# Reading the interface between a minibinder and a carrier domain

The starting design is a helical minibinder of 86 residues, set against a carrier domain-containing protein from Actinomycetes.

Target sequence: MTAESEARPRITTDAVRELLSDPKIFADLPPGLDDDAELALDSLGLVWFLHQLELRYGLEIEPADAFLAEFTSIRRITDYLAGVHGP

Starting binder sequence: SAEEAEEILQEKTARDLEEVIRRLKALMARVGKHVKLGSIYNVLLQLRAQARAATEPEERKDIFGLFRFALRWARSEIRKVERALQ

The binder presents its second and third helices to the target. On helix 2, Val43 rests against target Ser43, Leu44 and Val47, while Leu47 meets target Leu44. On helix 3, Leu66 lies against target Val47, Trp48 and His51, and Phe69 spans target Val47, Leu50, His51, Glu54 and Pro63. Farther along, binder Arg72 forms a salt bridge with target Glu54, binder Trp73 touches target Val47 and Pro63, and binder Glu77 sits near the like charge of target Glu62.

All structures and effects on binding described here come from computational prediction, and none is measured. Substitutions are always in the binder, and each variant is built on the running best and compared with it.

## Variant 1

Q: What does Leu66Val, on helix 3, do to the starting design?

A: The variant is superior by the score and becomes the running best. Valine keeps leucine's contacts with target Trp48 and His51, though it gives up target Val47. A shorter hydrophobic side chain may fit more comfortably against those two rings.

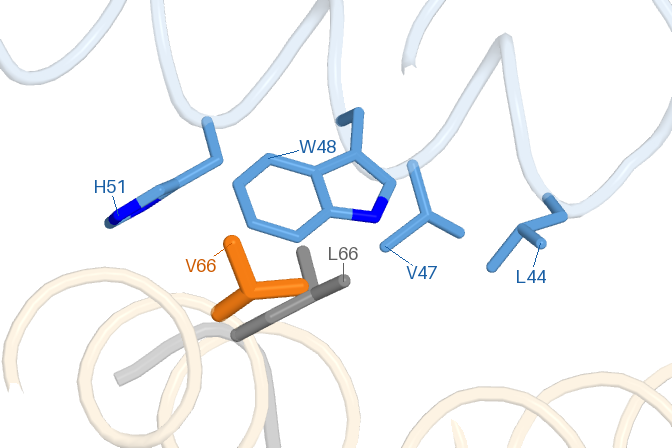
Leu66Val is shown with the old side chain in gray, the new one in orange, and target Leu44, Val47, Trp48 and His51 in blue. Only one of the repeated predictions is pictured each time, with dashes for its possible hydrogen bonds; the text goes by what most predictions agree on, which may be fewer bonds.

## Variant 2

Q: How do Asp62Val and Arg72Ser, both on helix 3, fare together?

A: They are far inferior by the score and are dropped. Beforehand, binder Asp62 grazes target Trp48 and His51, and binder Arg72 pairs with target Glu54. Afterward, the binder cannot be placed reliably, so there are no new contacts to interpret. Losing the salt bridge is a plausible cause, but the two effects are not separated.

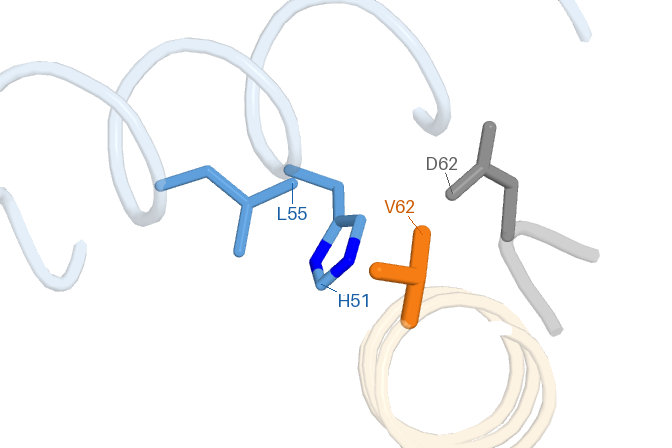
Asp62Val is shown with target His51 and Leu55.

## Variant 3

Q: What follows from Lys36Ile and Ile40Phe on helix 2?

A: By the score this variant is far superior, and both substitutions carry forward. Binder Lys36 only brushes target Asp65, and binder Ile40 has no consistent partner. Their replacements pack against the target, Ile36 on Ala64 and Leu68, and Phe40 on Pro63 and Phe67. Binder Ser39 also gains target Phe67, and binder Val66 reaches target Val47. Covering a nonpolar patch probably explains the gain, which belongs to the pair.

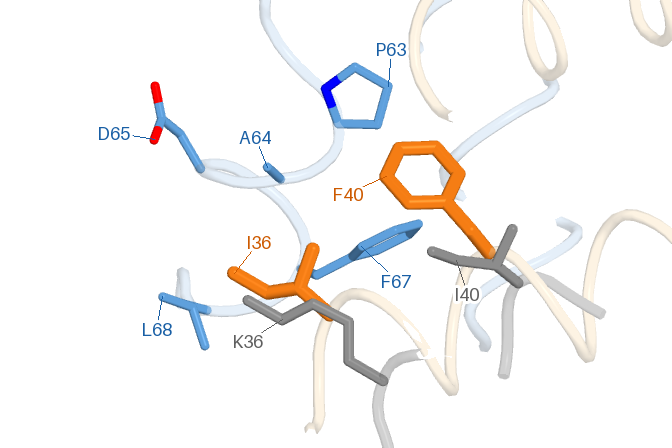
Lys36Ile and Ile40Phe appear with target Pro63, Ala64, Asp65, Phe67 and Leu68.

## Variant 4

Q: Where do Val66Leu and Phe69Tyr leave the design?

A: They leave it far inferior by the score, and neither is kept. Both positions retain their packing partners, and the tyrosine adds a hydrogen bond to the backbone of target Ile61. Elsewhere, binder Ile36 loses target Ala64 and Leu68, binder Ser39 trades target Phe67 for a hydrogen bond to target Asp65, and binder Glu77 approaches target Glu62. The larger side chains may shift the binder, costing more than the hydrogen bonds return.

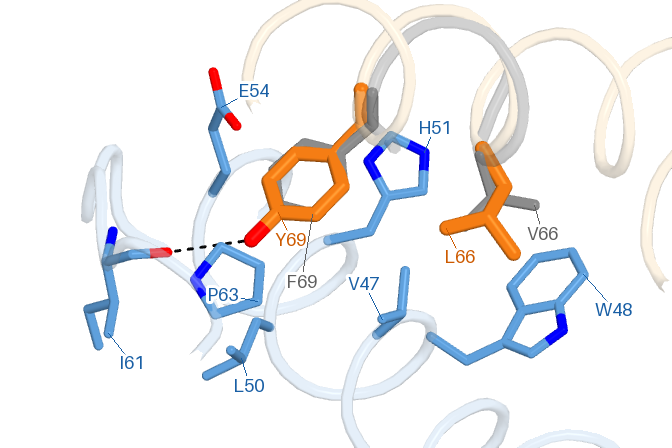
Phe69Tyr and Val66Leu are drawn among target Val47, Trp48, His51, Glu54, Ile61 and Pro63.

## Variant 5

Q: What happens with Arg72Asn and Lys80Leu on helix 3?

A: The result is far inferior by the score, so the running best stands. Binder Arg72 forms salt bridges with target Glu54 and Glu60, as binder Lys80 does with target Glu62. Neither neutral replacement holds a lasting contact, which suggests that this acidic part of the target favors positive partners.

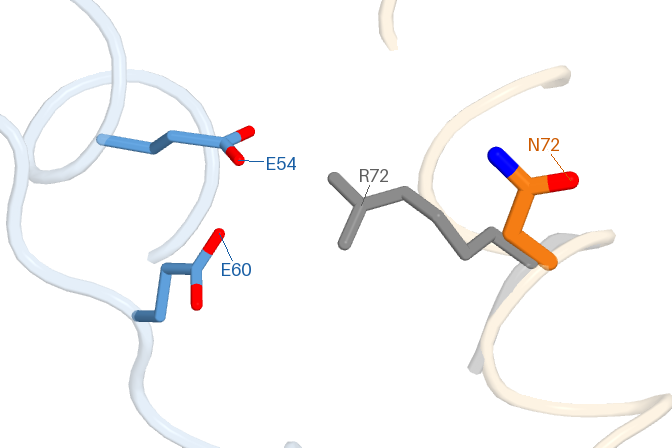
Arg72Asn is shown with target Glu54 and Glu60.

## Variant 6

Q: How does Ala70Ile, on helix 3, compare?

A: It is about level by the score and is not retained. Alanine scarcely reaches target Val47, whereas isoleucine packs against it and target Pro63. However, binder Val66 loses target Val47, and binder Lys80 loses its salt bridge with target Glu62. The gains and losses may cancel.

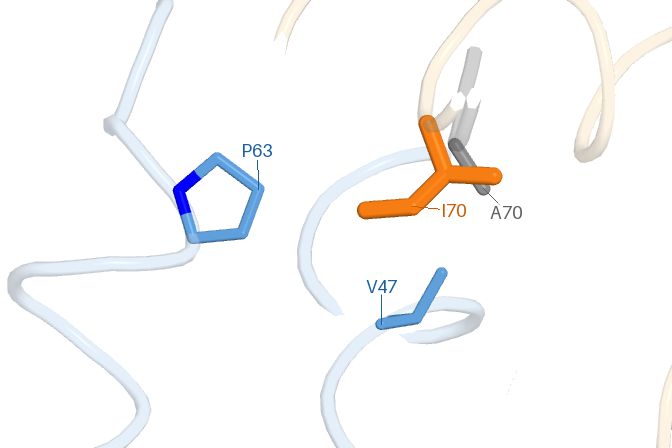
Ala70Ile appears beside target Val47 and Pro63.

## Variant 7

Q: What is the effect of Ile36Trp?

A: Tryptophan is far inferior by the score, and isoleucine stays. The new ring keeps target Ala64 but exchanges target Leu68 for target Phe67, while binder Glu77 comes close to the negative charge of target Glu62. The ring may be too bulky to fit without disturbing the binder's placement.

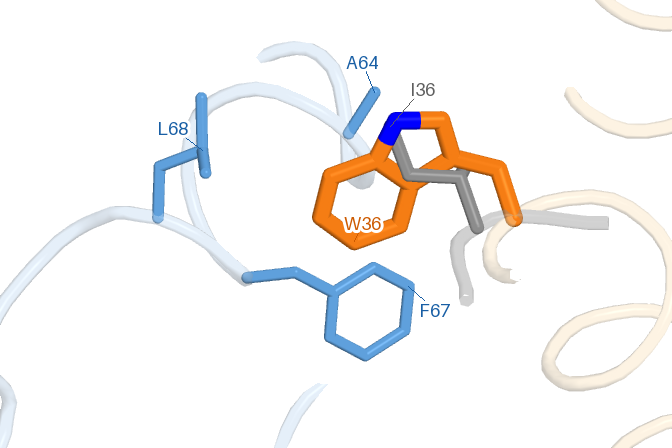
Ile36Trp is drawn with target Ala64, Phe67 and Leu68.

## Variant 8

Q: What does Val66Leu do on its own?

A: It is inferior by the score, so valine remains. Either side chain contacts target Val47, Trp48 and His51, but with leucine present, binder Ile63 loses target Trp48. As in variant 1, the site seems to prefer the more compact residue. The larger drop in variant 4 suggests that Phe69Tyr adds a cost there.

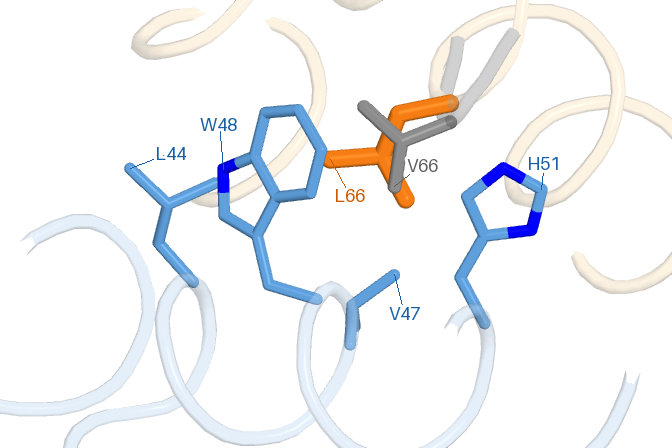
Val66Leu is shown with target Leu44, Val47, Trp48 and His51.

## Variant 9

Q: How does the design respond to Phe69Leu with Lys80Arg?

A: By the score it is far inferior, and both are set aside. Of the broad target surface under binder Phe69, leucine retains only His51. Binder Arg80 grazes target Ala64 and lacks lysine's salt bridge to target Glu62. Binder Trp73 moves from target Glu62 to target Val47 and Leu50, and binder Ile36 loses target Leu68. Reduced packing and the broken charge pair could both contribute.

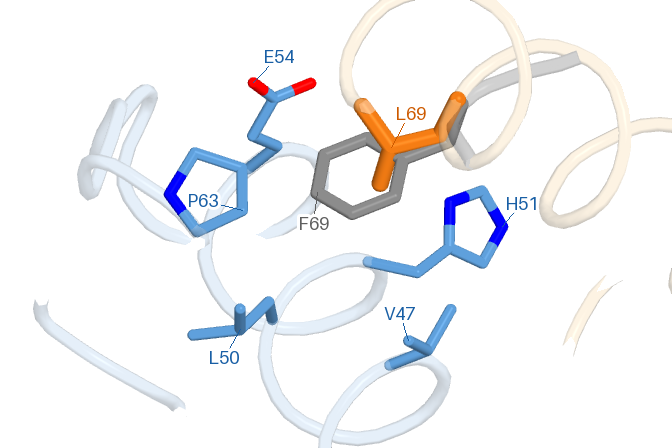
Phe69Leu appears among target Val47, Leu50, His51, Glu54 and Pro63.

## Variant 10

Q: What comes of Asp62Thr?

A: The score is essentially unchanged, and aspartate stays. Threonine settles against target Trp48, which aspartate only skims, but that closer contact seems to matter little.

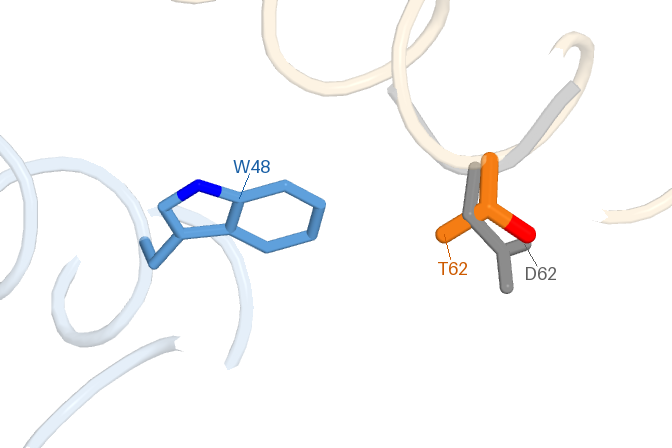
Asp62Thr is shown beside target Trp48.

## Variant 11

Q: How does Val35Met, on helix 2, fare?

A: It is comparable by the score and is not carried forward. Valine hardly reaches target Leu68, while the longer methionine lies against target Phe67 and Leu68. The contacts do not explain why this added packing brings no benefit.

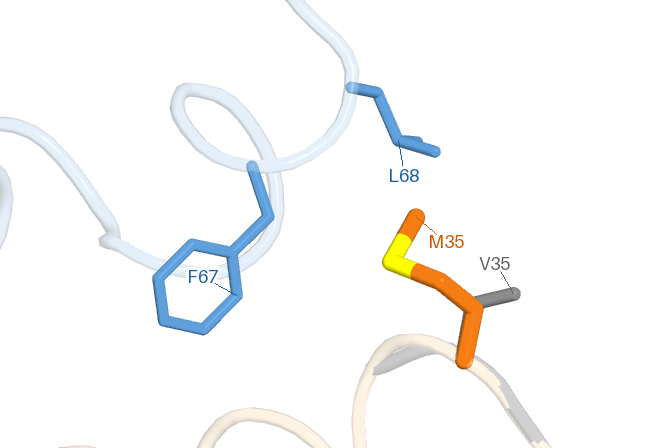
Val35Met is drawn with target Phe67 and Leu68.

## Variant 12

Q: What do Trp73Gly and Ser76Lys do together on helix 3?

A: The pair is superior by the score and joins the running best. Binder Trp73 packs against target Glu62 and Pro63, whereas glycine merely brushes that glutamate. Binder Ser76 has no regular contact, but lysine packs against target Glu62 and takes over the salt bridge from binder Lys80. Binder Phe40 also gains target Ala64, and binder Gln50 hydrogen-bonds to target Trp48. Removing the large ring may make room for the new charge pair, though neither substitution is tested alone.

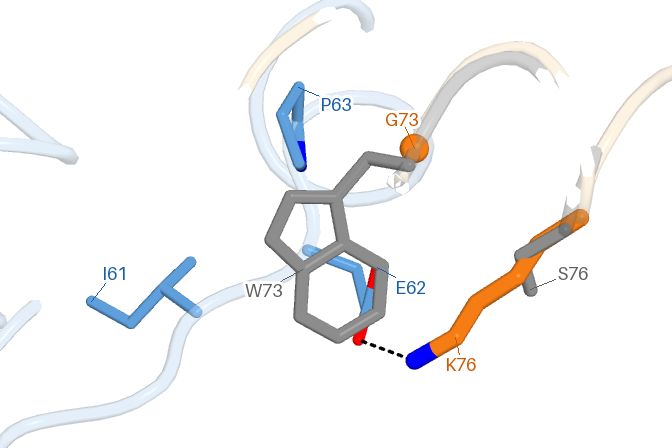
Trp73Gly and Ser76Lys appear with target Ile61, Glu62 and Pro63.

## Variant 13

Q: Where does Asp62Glu rank?

A: It roughly ties by the score, leaving the running best in place. Aspartate lightly touches target Trp48, while the longer glutamate packs against it and forms a salt bridge with target Lys24. If that bridge is exposed to water, it may offer little net gain.

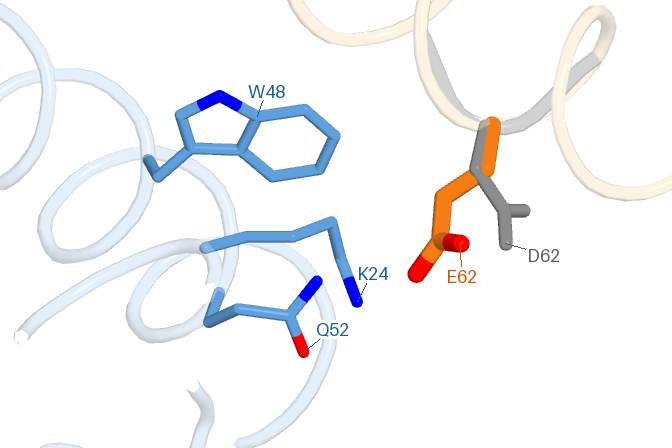
Asp62Glu is shown with target Lys24, Trp48 and Gln52.

## Variant 14

Q: What follows from Phe40Val with Val66Ala?

A: This combination is inferior by the score and is discarded. Binder Phe40 covers target Pro63, Ala64 and Phe67, but valine only grazes the last of these. Binder Ala66 keeps valine's contacts with target Trp48 and His51 and adds a backbone hydrogen bond to that histidine. Lost packing at binder position 40 is the more visible explanation, although the alanine may share the cost.

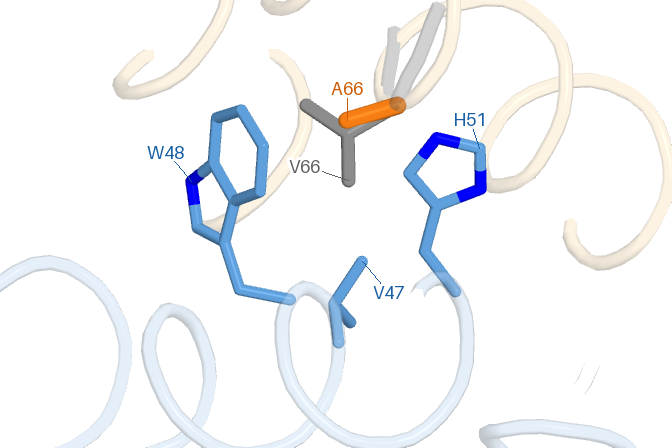
Val66Ala is drawn with target Val47, Trp48 and His51.

## Variant 15

Q: How do Ile36Met and Phe69Ala compare with the running best?

A: They are far inferior by the score, and neither is adopted. Methionine keeps target Ala64 and Leu68 and adds target Phe67. Alanine gives up the phenylalanine's broad packing, leaving a faint touch on target Pro63. Binder Val43 also loses target Leu44, and binder Arg72 loses its bridge to target Glu54. Taken with variants 4 and 9, this suggests that binder Phe69 is an anchor, though it is never changed alone.

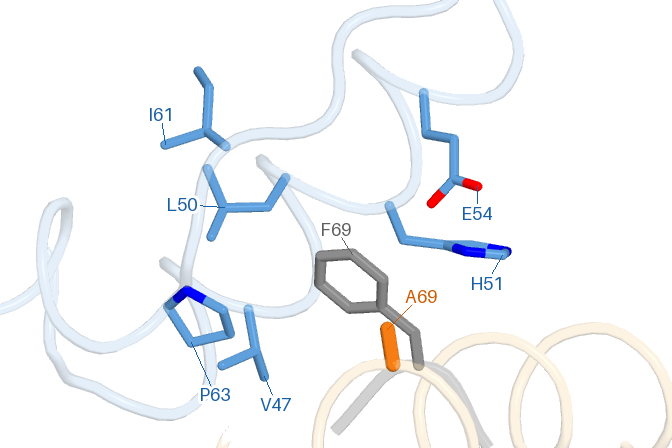
Phe69Ala appears among target Val47, Leu50, His51, Glu54, Ile61 and Pro63.

## Variant 16

Q: What is the effect of Ile36Glu?

A: The variant is about equal by the score, and isoleucine is retained. Glutamate packs against the same target Ala64 and Leu68, presumably through its carbon stem, and binder Val35 gains target Leu68. Position 36 thus appears to tolerate a negative charge better than tryptophan's bulk.

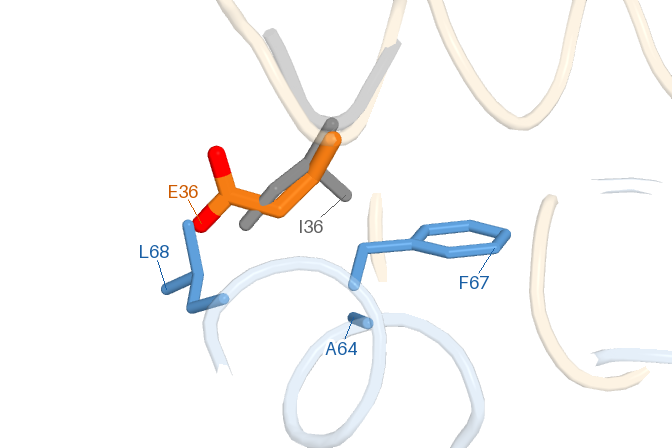
Ile36Glu is shown with target Ala64, Phe67 and Leu68.

## Variant 17

Q: What happens when Ala29Lys, on helix 1, accompanies Asp62Glu?

A: The score hardly moves, and neither is kept. Binder position 29 has no persistent target contact with either side chain. Binder Glu62 again rests more fully on target Trp48 than aspartate does, with as little effect as in variant 13.

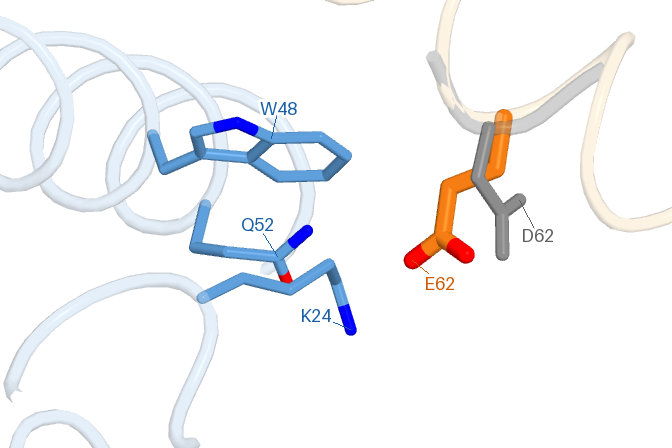
Asp62Glu is drawn alongside target Lys24, Trp48 and Gln52.

## Variant 18

Q: What does Phe67Ile do on the binder's helix 3?

A: It is superior by the score and enters the running best. Neither side chain holds a contact with the target, so the contacts do not explain the result. An effect on how the binder's own helices pack is one possibility.

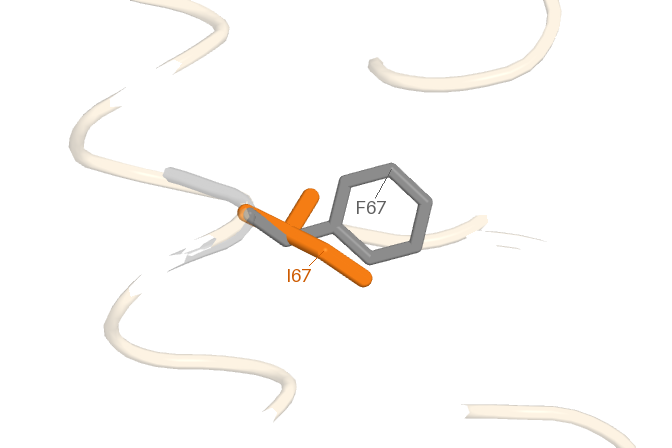
The binder's Phe67Ile is shown with no target residue near enough to draw.

## Variant 19

Q: How does Ser39Asn, on helix 2, fare?

A: By the score it is on a par with the running best, so serine stays. Asparagine preserves the contact with target Phe67 and adds a hydrogen bond to target Ser43, which may only repay the cost of shedding water.

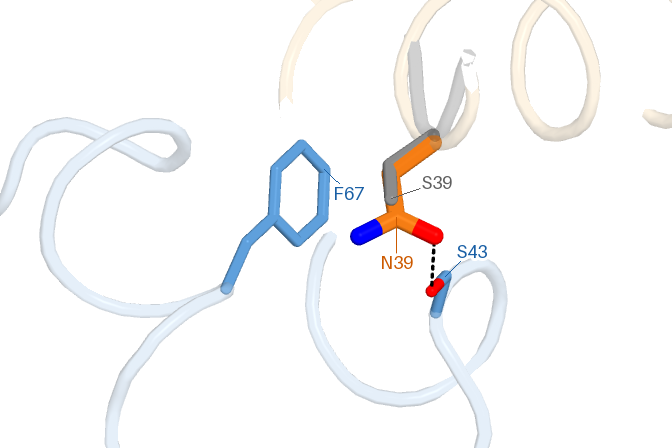
Ser39Asn appears with target Ser43 and Phe67.

## The overall best design

Variant 18 is the overall best, far superior to the start by the score, and its interface is predicted with confidence. It carries Lys36Ile, Ile40Phe, Leu66Val, Phe67Ile, Trp73Gly and Ser76Lys.

Final binder sequence: SAEEAEEILQEKTARDLEEVIRRLKALMARVGKHVILGSFYNVLLQLRAQARAATEPEERKDIFGVIRFALRGARKEIRKVERALQ

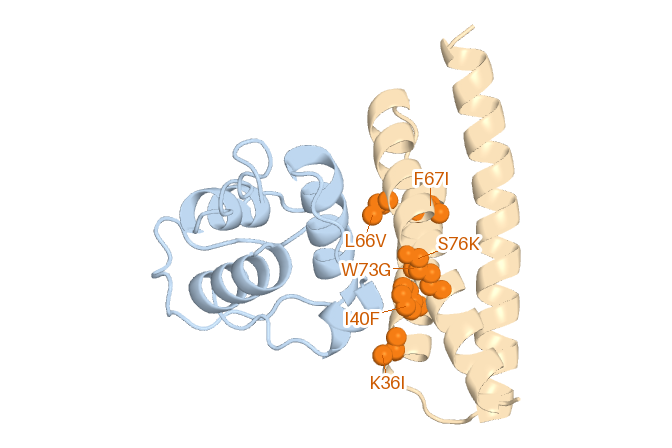
The whole final complex shows the target in pale blue and the binder in pale orange, with side chains that differ from the start as orange spheres.

## What this target wants from a binder

The predictions favor a closely fitted hydrophobic center. On binder helix 3, that means phenylalanine at 69, spanning target Val47, Leu50, His51, Glu54 and Pro63, and a compact valine at 66 against target Val47, Trp48 and His51. On helix 2, they favor aromatic Phe40 with a medium-sized residue at 36, together covering target Pro63, Ala64, Phe67 and Leu68. Binder Val43 and Leu47, which are never varied, cover target Leu44.

Beside this center, the predictions favor positive charges, with binder Arg72 facing target Glu54 and binder Lys76, accompanied by Gly73, facing target Glu62. Away from the contacts, they prefer isoleucine to phenylalanine at binder position 67.

Extra contacts from binder positions 35, 39, 62 and 70 bring no clear gain in predicted binding. The predictions argue against tryptophan at binder position 36, leucine at 66, and combinations that replace binder Phe69, shrink Phe40 or strip the positive charges facing the target's glutamates.